Substitutions in a nanobody against an anti-sigma factor antagonist

The target is a bacterial anti-sigma factor antagonist: MTYKITEEDNISTIFLDGEIDMDKTDEVKGVIFPVIDSGKNVALNLSNVQYMDSSGISVLIESHQKALEKGTKLVIKDVSKSVLKVIMMAKLEQILNLE

The starting nanobody, numbered sequentially along its chain: QVQLVESGGGLVQAGGSLRLSCAASGRTFPFPAMGWYRQAPGKQRELVAAILRAGWPYYGDFVKGRFTISRGNAKNTVYLQMNSLSVEDTAVYYCAASDDGNFLAFILGGGGSAYWGQGTQVTVSS

Computed backbone of the complex, before any changes:
């Protein structure tokens, strides 16, 4: 299954949903990474993501790293309270661009 | 076989600076993350700084702009420039490198697959 992607103003918005854990990381990477590799700015919309474990969080960090290597921007939008708690406890706002 | 070797430690007066270096051998491609931990006597090891393959730094709270981490991917080297040192920075400083790409595990304690150096002593006198 493929996540919804919209395009506006040279930004690709990828709408993730559900629980992003070890079982889902390959699928999620398969959607995100090609868009970054094509040189587009990316927004990851997490408004419908109820849960993320360390594997899911590592996908966000790897996506950030790929965008930096490509010279593009990655933003993380509408993070749930539970996911935000993990991000803030690990101080990953130093790395991730949250909106 | 991967080996990490630190250098640049020593004795310095408070307010002074030191530059730590770490060279990795036994690997030709960049580690996903490299960094520095430190351990003072009687305390637990704590993260000083980490740096992603792409060069993005991450710092522990106590650093407060005084330290700068950098890396050279061609030779898997990592550096720590330490300025405005105080006696509270006295510790053994360990180079670390991640092999598995789990940055969260790396910054929270090194993770199960991290490589570690032997450590270099930094002593700050008042």

Every structure and outcome here is a computed prediction, not an assay result.

Q: Would Trp56Leu/Leu104Trp be expected to hurt how this nanobody sticks to the target?

A: No, likely no real effect. The substitutions shrink a CDR2 side chain and enlarge one in CDR3. Neither mutant nor starting design is placed reliably on the target, so there are no contacts to compare. The starting design remains the current lead.

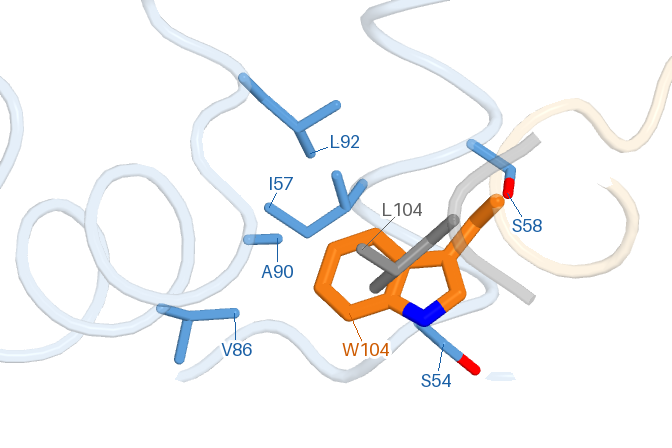
Leu104Trp near target Ser54, Ile57 and Leu92, with the old side chain gray, the new one orange and target residues blue. These views use one predicted model apiece and draw its polar contacts as dashes; the discussion ignores those that don't recur across predictions.

Q: Is Arg53Glu/Phe103Leu neutral as far as predicted binding goes?

A: No, it's detrimental. It reverses a charge in CDR2 and removes an aromatic ring from CDR3. With no dependable structure of the complex, neither change can be singled out.

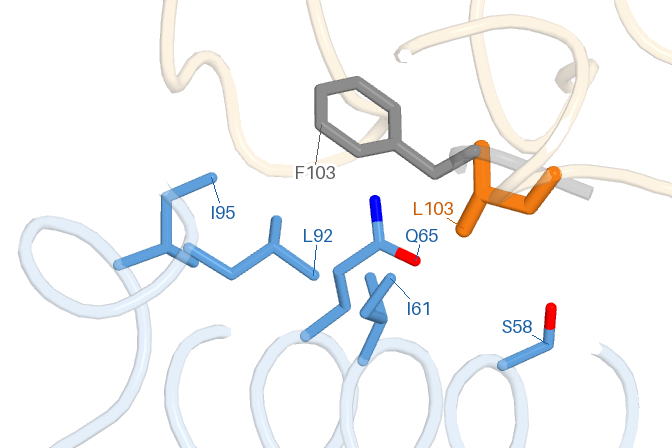
Phe103Leu near target Ile61, Leu92 and Ile95.

Q: Relative to the current lead, is Tyr58Gln predicted to bind more tightly or more loosely?

A: More loosely. A flexible amide replaces an aromatic ring in CDR2. The ring may offer useful packing surface, but both complexes are too uncertain to show it.

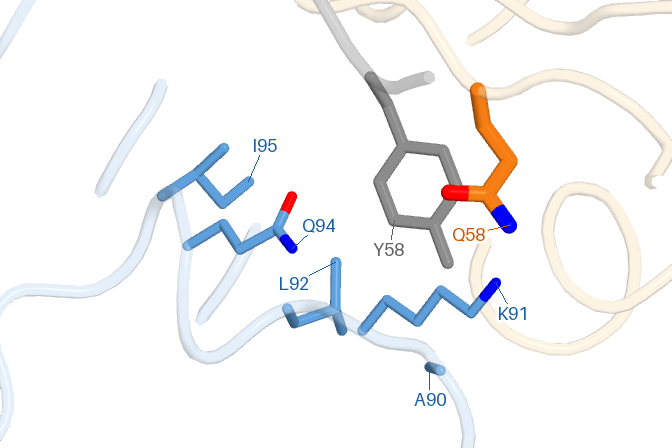
Tyr58Gln near target Ala90, Lys91 and Ile95.

Q: Does Pro32Tyr weaken or strengthen the modelled association?

A: It strengthens it, and this mutant becomes the current lead. The nanobody now takes a definite position, with its CDR1 Tyr32 against Glu62 and Gln65 on a target helix. Either tyrosine's longer reach or release from proline's backbone constraint could be responsible.

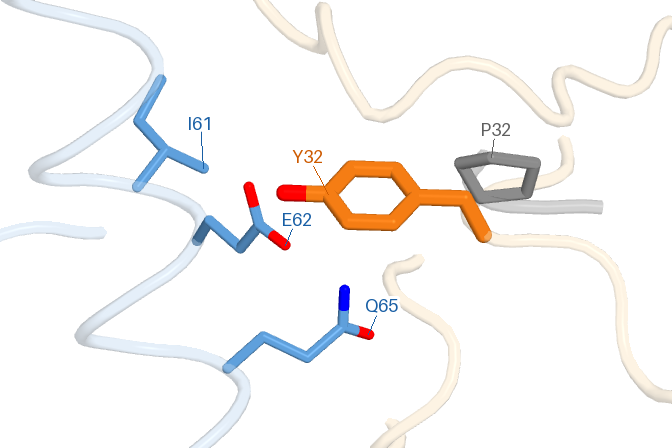
Pro32Tyr near target Ile61, Glu62 and Gln65.

Q: Would Ala54Gly/Trp56Tyr be expected to hurt binding?

A: Yes, it's predicted to hurt badly. In the current lead, Ala54 touches target Leu68 and hydrogen-bonds through its backbone to target Gln65. The nanobody's Trp56 lies against target His64, Leu68 and Ile95 and bonds to the backbone of Gln94. The mutant has no reliable placement, perhaps because of lost nonpolar surface or a floppier CDR2.

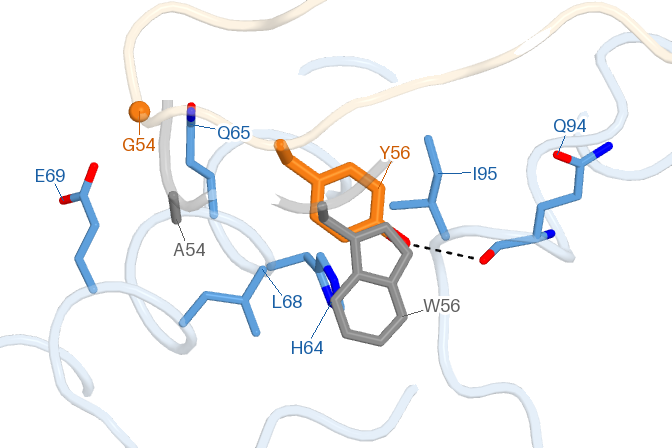
Ala54Gly/Trp56Tyr near target His64, Gln65, Leu68 and Ile95.

Q: Is Arg53Thr/Trp56Val neutral for computed binding?

A: No, it's beneficial, and the pair is carried forward. Thr53 keeps the backbone hydrogen bond to target Gln65 but gives up arginine's salt bridge to target Glu69. Val56 retains only target Ile95 among tryptophan's partners. Elsewhere, nanobody Ala54 gains contact with target Gln65, while nanobody Asp61 stops packing against target Lys91. These changes, mostly losses, do not explain the improvement.

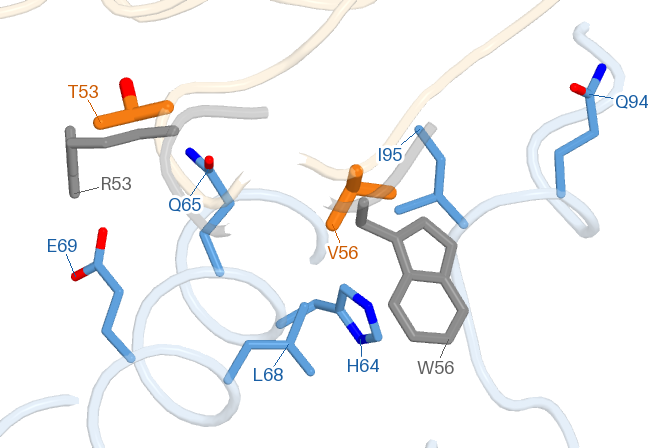
Arg53Thr/Trp56Val near target Gln65, Glu69 and Ile95.

Q: Is Leu52Phe modelled as a tighter or a looser binder than the current lead?

A: Far looser. Leu52 in CDR2 rests against target Ile61 and Gln65, and with phenylalanine the complex becomes uncertain. Both side chains are hydrophobic, so the likely problem is fitting a larger, rigid ring.

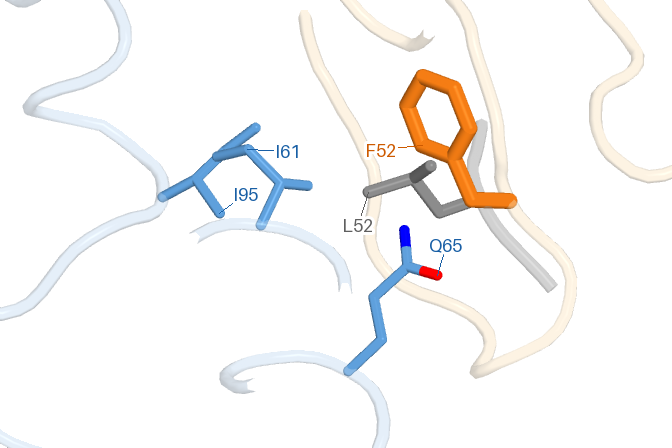
Leu52Phe near target Ile61, Gln65 and Ile95.

Q: Does Thr53Arg weaken or strengthen the predicted association?

A: It strengthens it greatly, and the mutant becomes the current lead. The restored arginine keeps the backbone bond to target Gln65, packs against that residue and forms salt bridges with target Glu62 and Glu69. A long, positive side chain appears well suited to this acidic helix face. Nanobody Leu52 also reaches target Ile95, and nanobody Asp61 again meets target Lys91. This design differs from the Pro32Tyr mutant only by Trp56Val, so valine is favored over tryptophan in this setting.

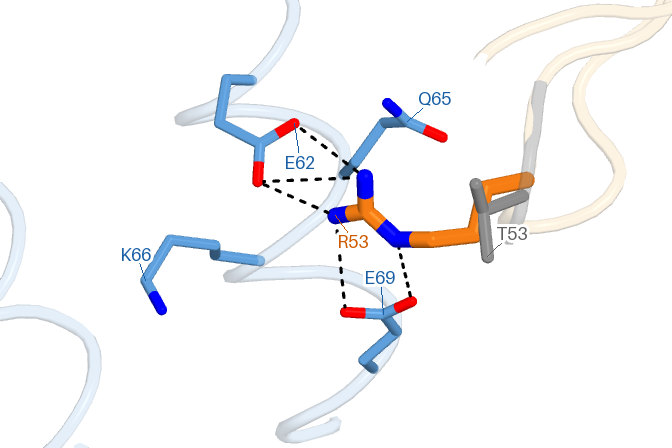
Thr53Arg near target Glu62, Gln65 and Glu69.

Q: Would Arg53Ser be expected to hurt the nanobody's hold on the target?

A: Yes, it's predicted to hurt a great deal. Serine keeps the backbone bond to target Gln65 and adds another hydrogen bond to it, while nanobody Val56 picks up target Leu68. But the salt bridges to target Glu62 and Glu69 vanish, and the new contacts apparently cannot replace them.

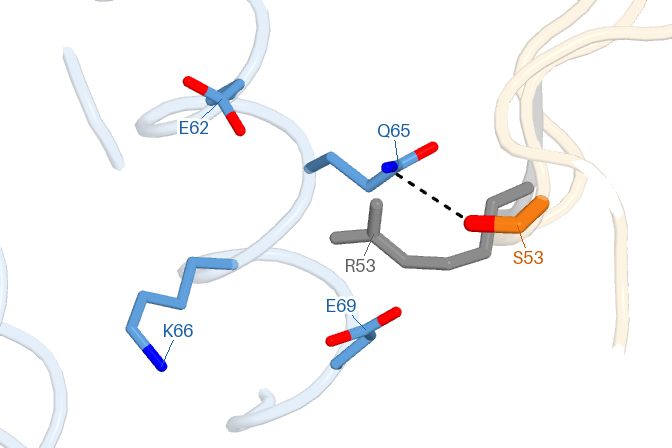
Arg53Ser near target Glu62, Gln65 and Glu69.

Q: Is Leu104Tyr a neutral change for predicted binding?

A: No, it's detrimental. Tyrosine in CDR3 keeps leucine's contacts with target Ser54 and Ile57, reaches Ala90 and Leu92, and bonds through its backbone to target Ser58. However, nanobody Arg53 loses its bridge to target Glu62, and nanobody Phe103 leaves target Leu92. The ring may win local contacts by shifting more valuable ones.

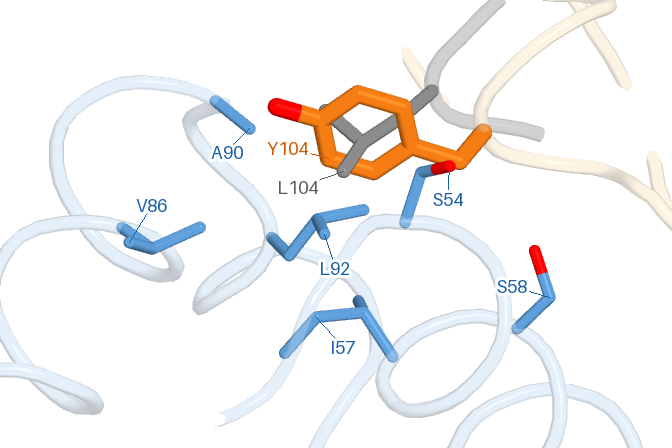
Leu104Tyr near target Ser54, Ile57, Ala90 and Leu92.

Q: Compared with the current lead, is Tyr32Phe predicted to be tighter or looser?

A: Looser. Tyr32 now only grazes target Ile61, Glu62 and Gln65, whereas phenylalanine, lacking the hydroxyl, settles against Glu62 and Gln65. Nanobody Asn102 gains a hydrogen bond to target Ser58, but the bridge from nanobody Arg53 to target Glu62 breaks, which may be the greater cost.

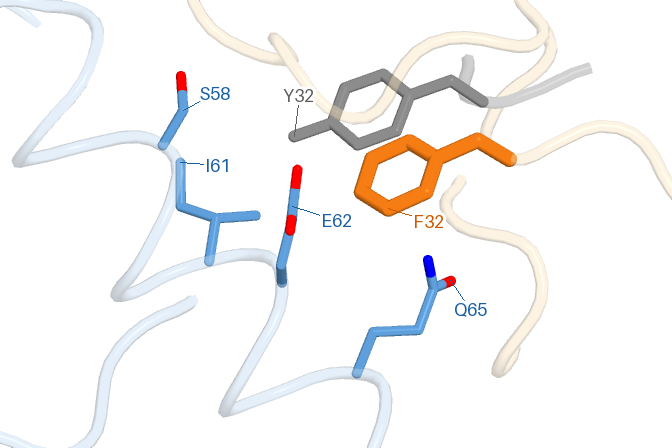
Tyr32Phe near target Ile61, Glu62 and Gln65.

Q: Does Tyr58Met/Gly101Thr weaken or strengthen the computed association?

A: It weakens it. Methionine preserves packing with target Lys91, Gln94 and Ile95 but loses tyrosine's hydrogen bond to the target's Ala90 backbone. Where Gly101 in CDR3 skimmed target Ser58, threonine presses on target Glu62, and nanobody Arg53 loses its bridge there. Either substitution could be at fault.

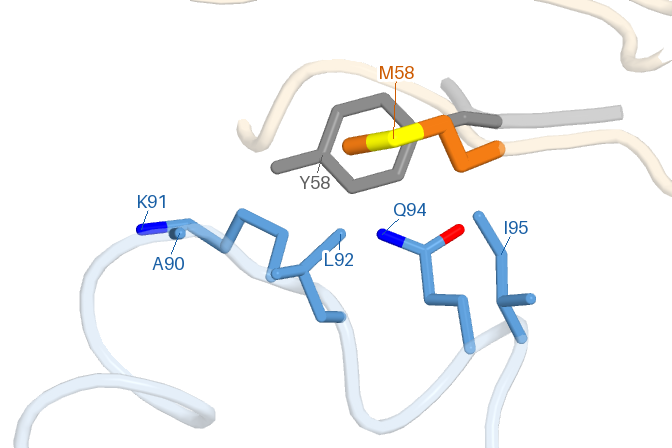
Tyr58Met near target Ala90, Lys91, Gln94 and Ile95.

Q: Would Tyr58Trp/Asn102Asp be expected to hurt binding?

A: No, it's predicted to help, actually, and both substitutions join the current lead. Trp58 hydrogen-bonds to the target backbone at Lys91 as well as Ala90, and still lies against Lys91 and Ile95, though no longer Gln94. In CDR3, Asp102 hydrogen-bonds to target Ser58, which asparagine only brushed. Indole offers a broad surface and carboxylate is a good hydrogen-bond acceptor, so either could contribute.

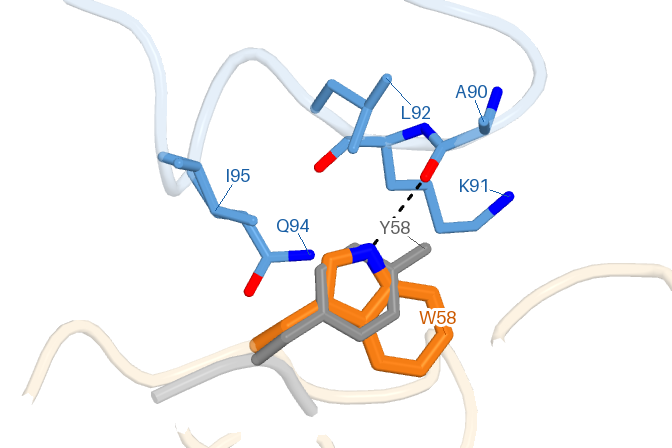
Tyr58Trp near target Ala90, Lys91 and Ile95.

Q: Is Ala54Asn neutral as far as modelled binding goes?

A: No, it's strongly detrimental. Alanine fits against target Gln65, Leu68 and Glu69, with its backbone bonded to Gln65. Asparagine keeps only the Gln65 packing, and its CDR2 neighbor Arg53 loses its grip on target Gln65 and its bridge to Glu62. The larger, polar side chain probably pushes the loop off the helix.

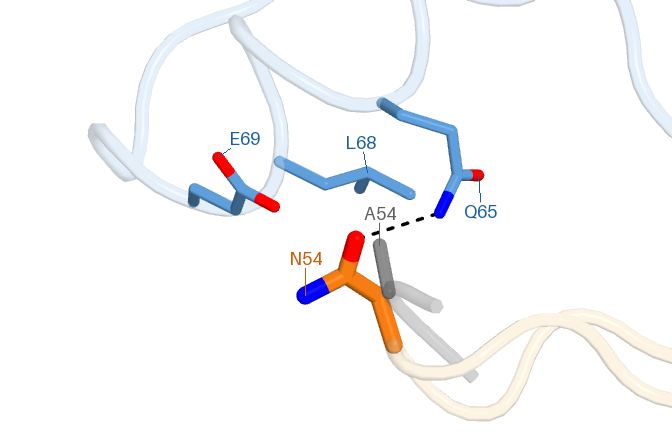
Ala54Asn near target Gln65, Leu68 and Glu69.

Q: Is Asp102Ser/Ile107Val predicted to bind more tightly or more loosely than the current lead?

A: Much more loosely. Ser102 loses aspartate's hydrogen bond to target Ser58. Val107 rests on target Ala90, where isoleucine lightly touched Ala90 and Leu92. Nanobody Arg53 again loses its bridge to target Glu62. The missing polar contacts may explain the drop, but the two substitutions cannot be separated.

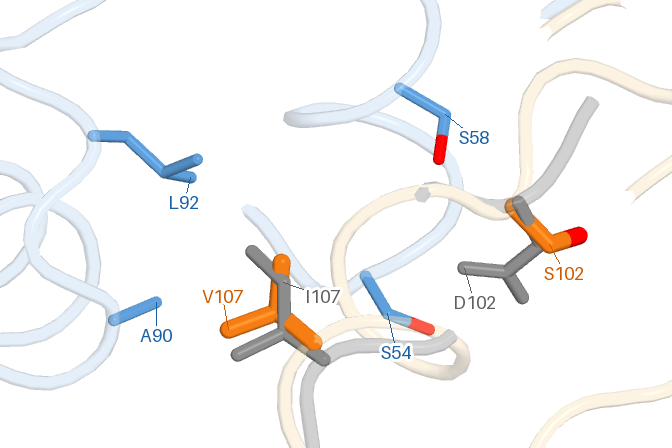
Asp102Ser/Ile107Val near target Ser58, Ala90 and Leu92.

Q: Does Trp58Asn weaken or strengthen the predicted association?

A: It weakens it sharply. Tryptophan bonds to the target backbone at Ala90 and Lys91 while covering Lys91 and Ile95. With asparagine, no trustworthy complex emerges. Together with Tyr58Gln, this suggests that a hydrogen-bonding group is not enough here without a ring.

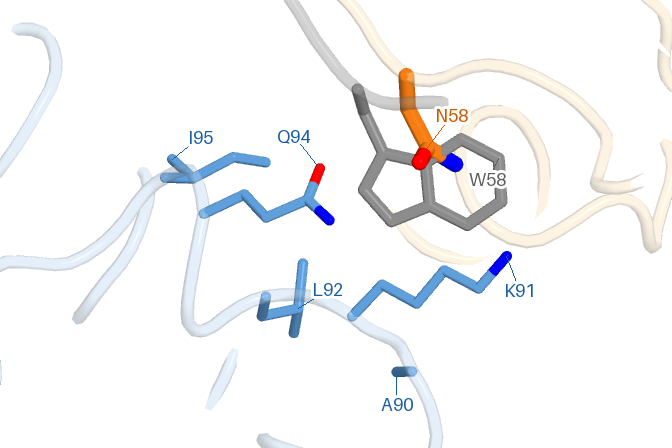
Trp58Asn near target Ala90, Lys91 and Ile95.

Q: Would Tyr32Arg/Val56Tyr be expected to hurt how the nanobody sticks?

A: Yes, it's predicted to hurt severely. In the current lead, Tyr32 sits lightly by target Ile61, Glu62 and Gln65, and Val56 contacts target Ile95. The mutant adds charge at one site and bulk at the other, and its placement is too uncertain to tell which matters.

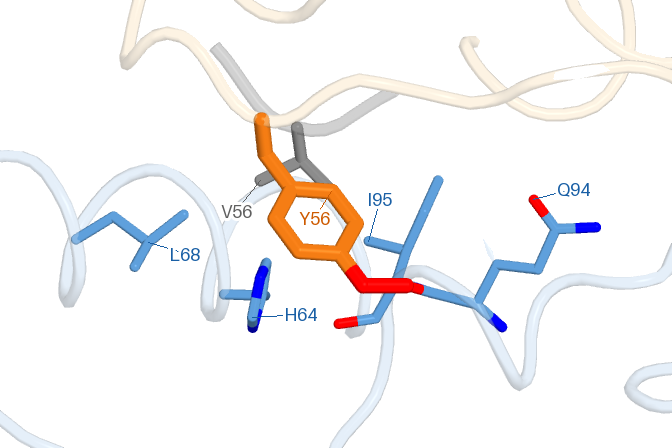
Val56Tyr near target His64, Leu68 and Ile95.

The best design of the series carries Pro32Tyr/Trp56Val/Tyr58Trp/Asn102Asp. It has a confidently modelled interface and is predicted to bind far better than the starting nanobody.

Its sequence is: QVQLVESGGGLVQAGGSLRLSCAASGRTFPFYAMGWYRQAPGKQRELVAAILRAGVPWYGDFVKGRFTISRGNAKNTVYLQMNSLSVEDTAVYYCAASDDGDFLAFILGGGGSAYWGQGTQVTVSS

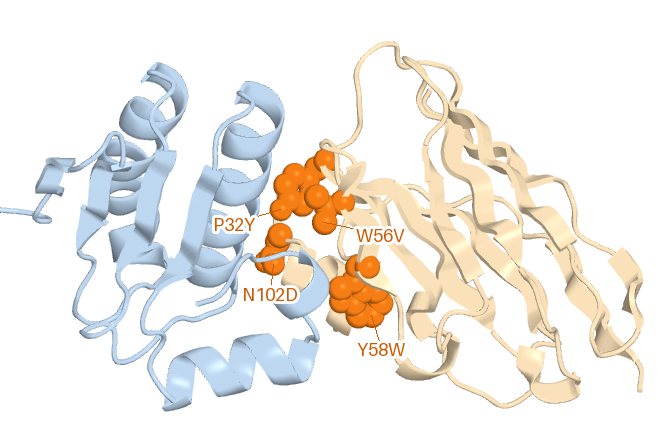
The final complex, with the target pale blue, the nanobody pale orange and side chains that differ from the start as orange spheres.

What does this target want from a binder? The predictions favor an interface centered on CDR2. Arg53 supplies positive charge for target Glu62 and Glu69, a small Ala54 sits close to target Gln65 and Leu68, and aliphatic Leu52 and Val56 meet target Ile95. At nanobody position 58, they favor an aromatic hydrogen-bond donor that reaches the target backbone around Ala90 and Lys91.

Around this core, the favored nanobody has tyrosine at 32, a backbone bond from Tyr59 to target Gln94, and a salt bridge from framework Asp61 to target Lys91. In CDR3, Gly101 and Asp102 hydrogen-bond to target Ser58, Phe103 covers the target's hydrophobic Ile61, Leu92 and Ile95, and Leu104 rests on target Ser54.

The predictions disfavor nanobody phenylalanine at 32 or 52, serine at 53, asparagine at 54, amides at 58 and tyrosine at 104. Tyrosine at 56 is suspect too, though it appears only alongside other substitutions. They also argue against adding local contacts at the expense of the salt bridge between nanobody Arg53 and target Glu62, since every mutant that loses it ranks lower.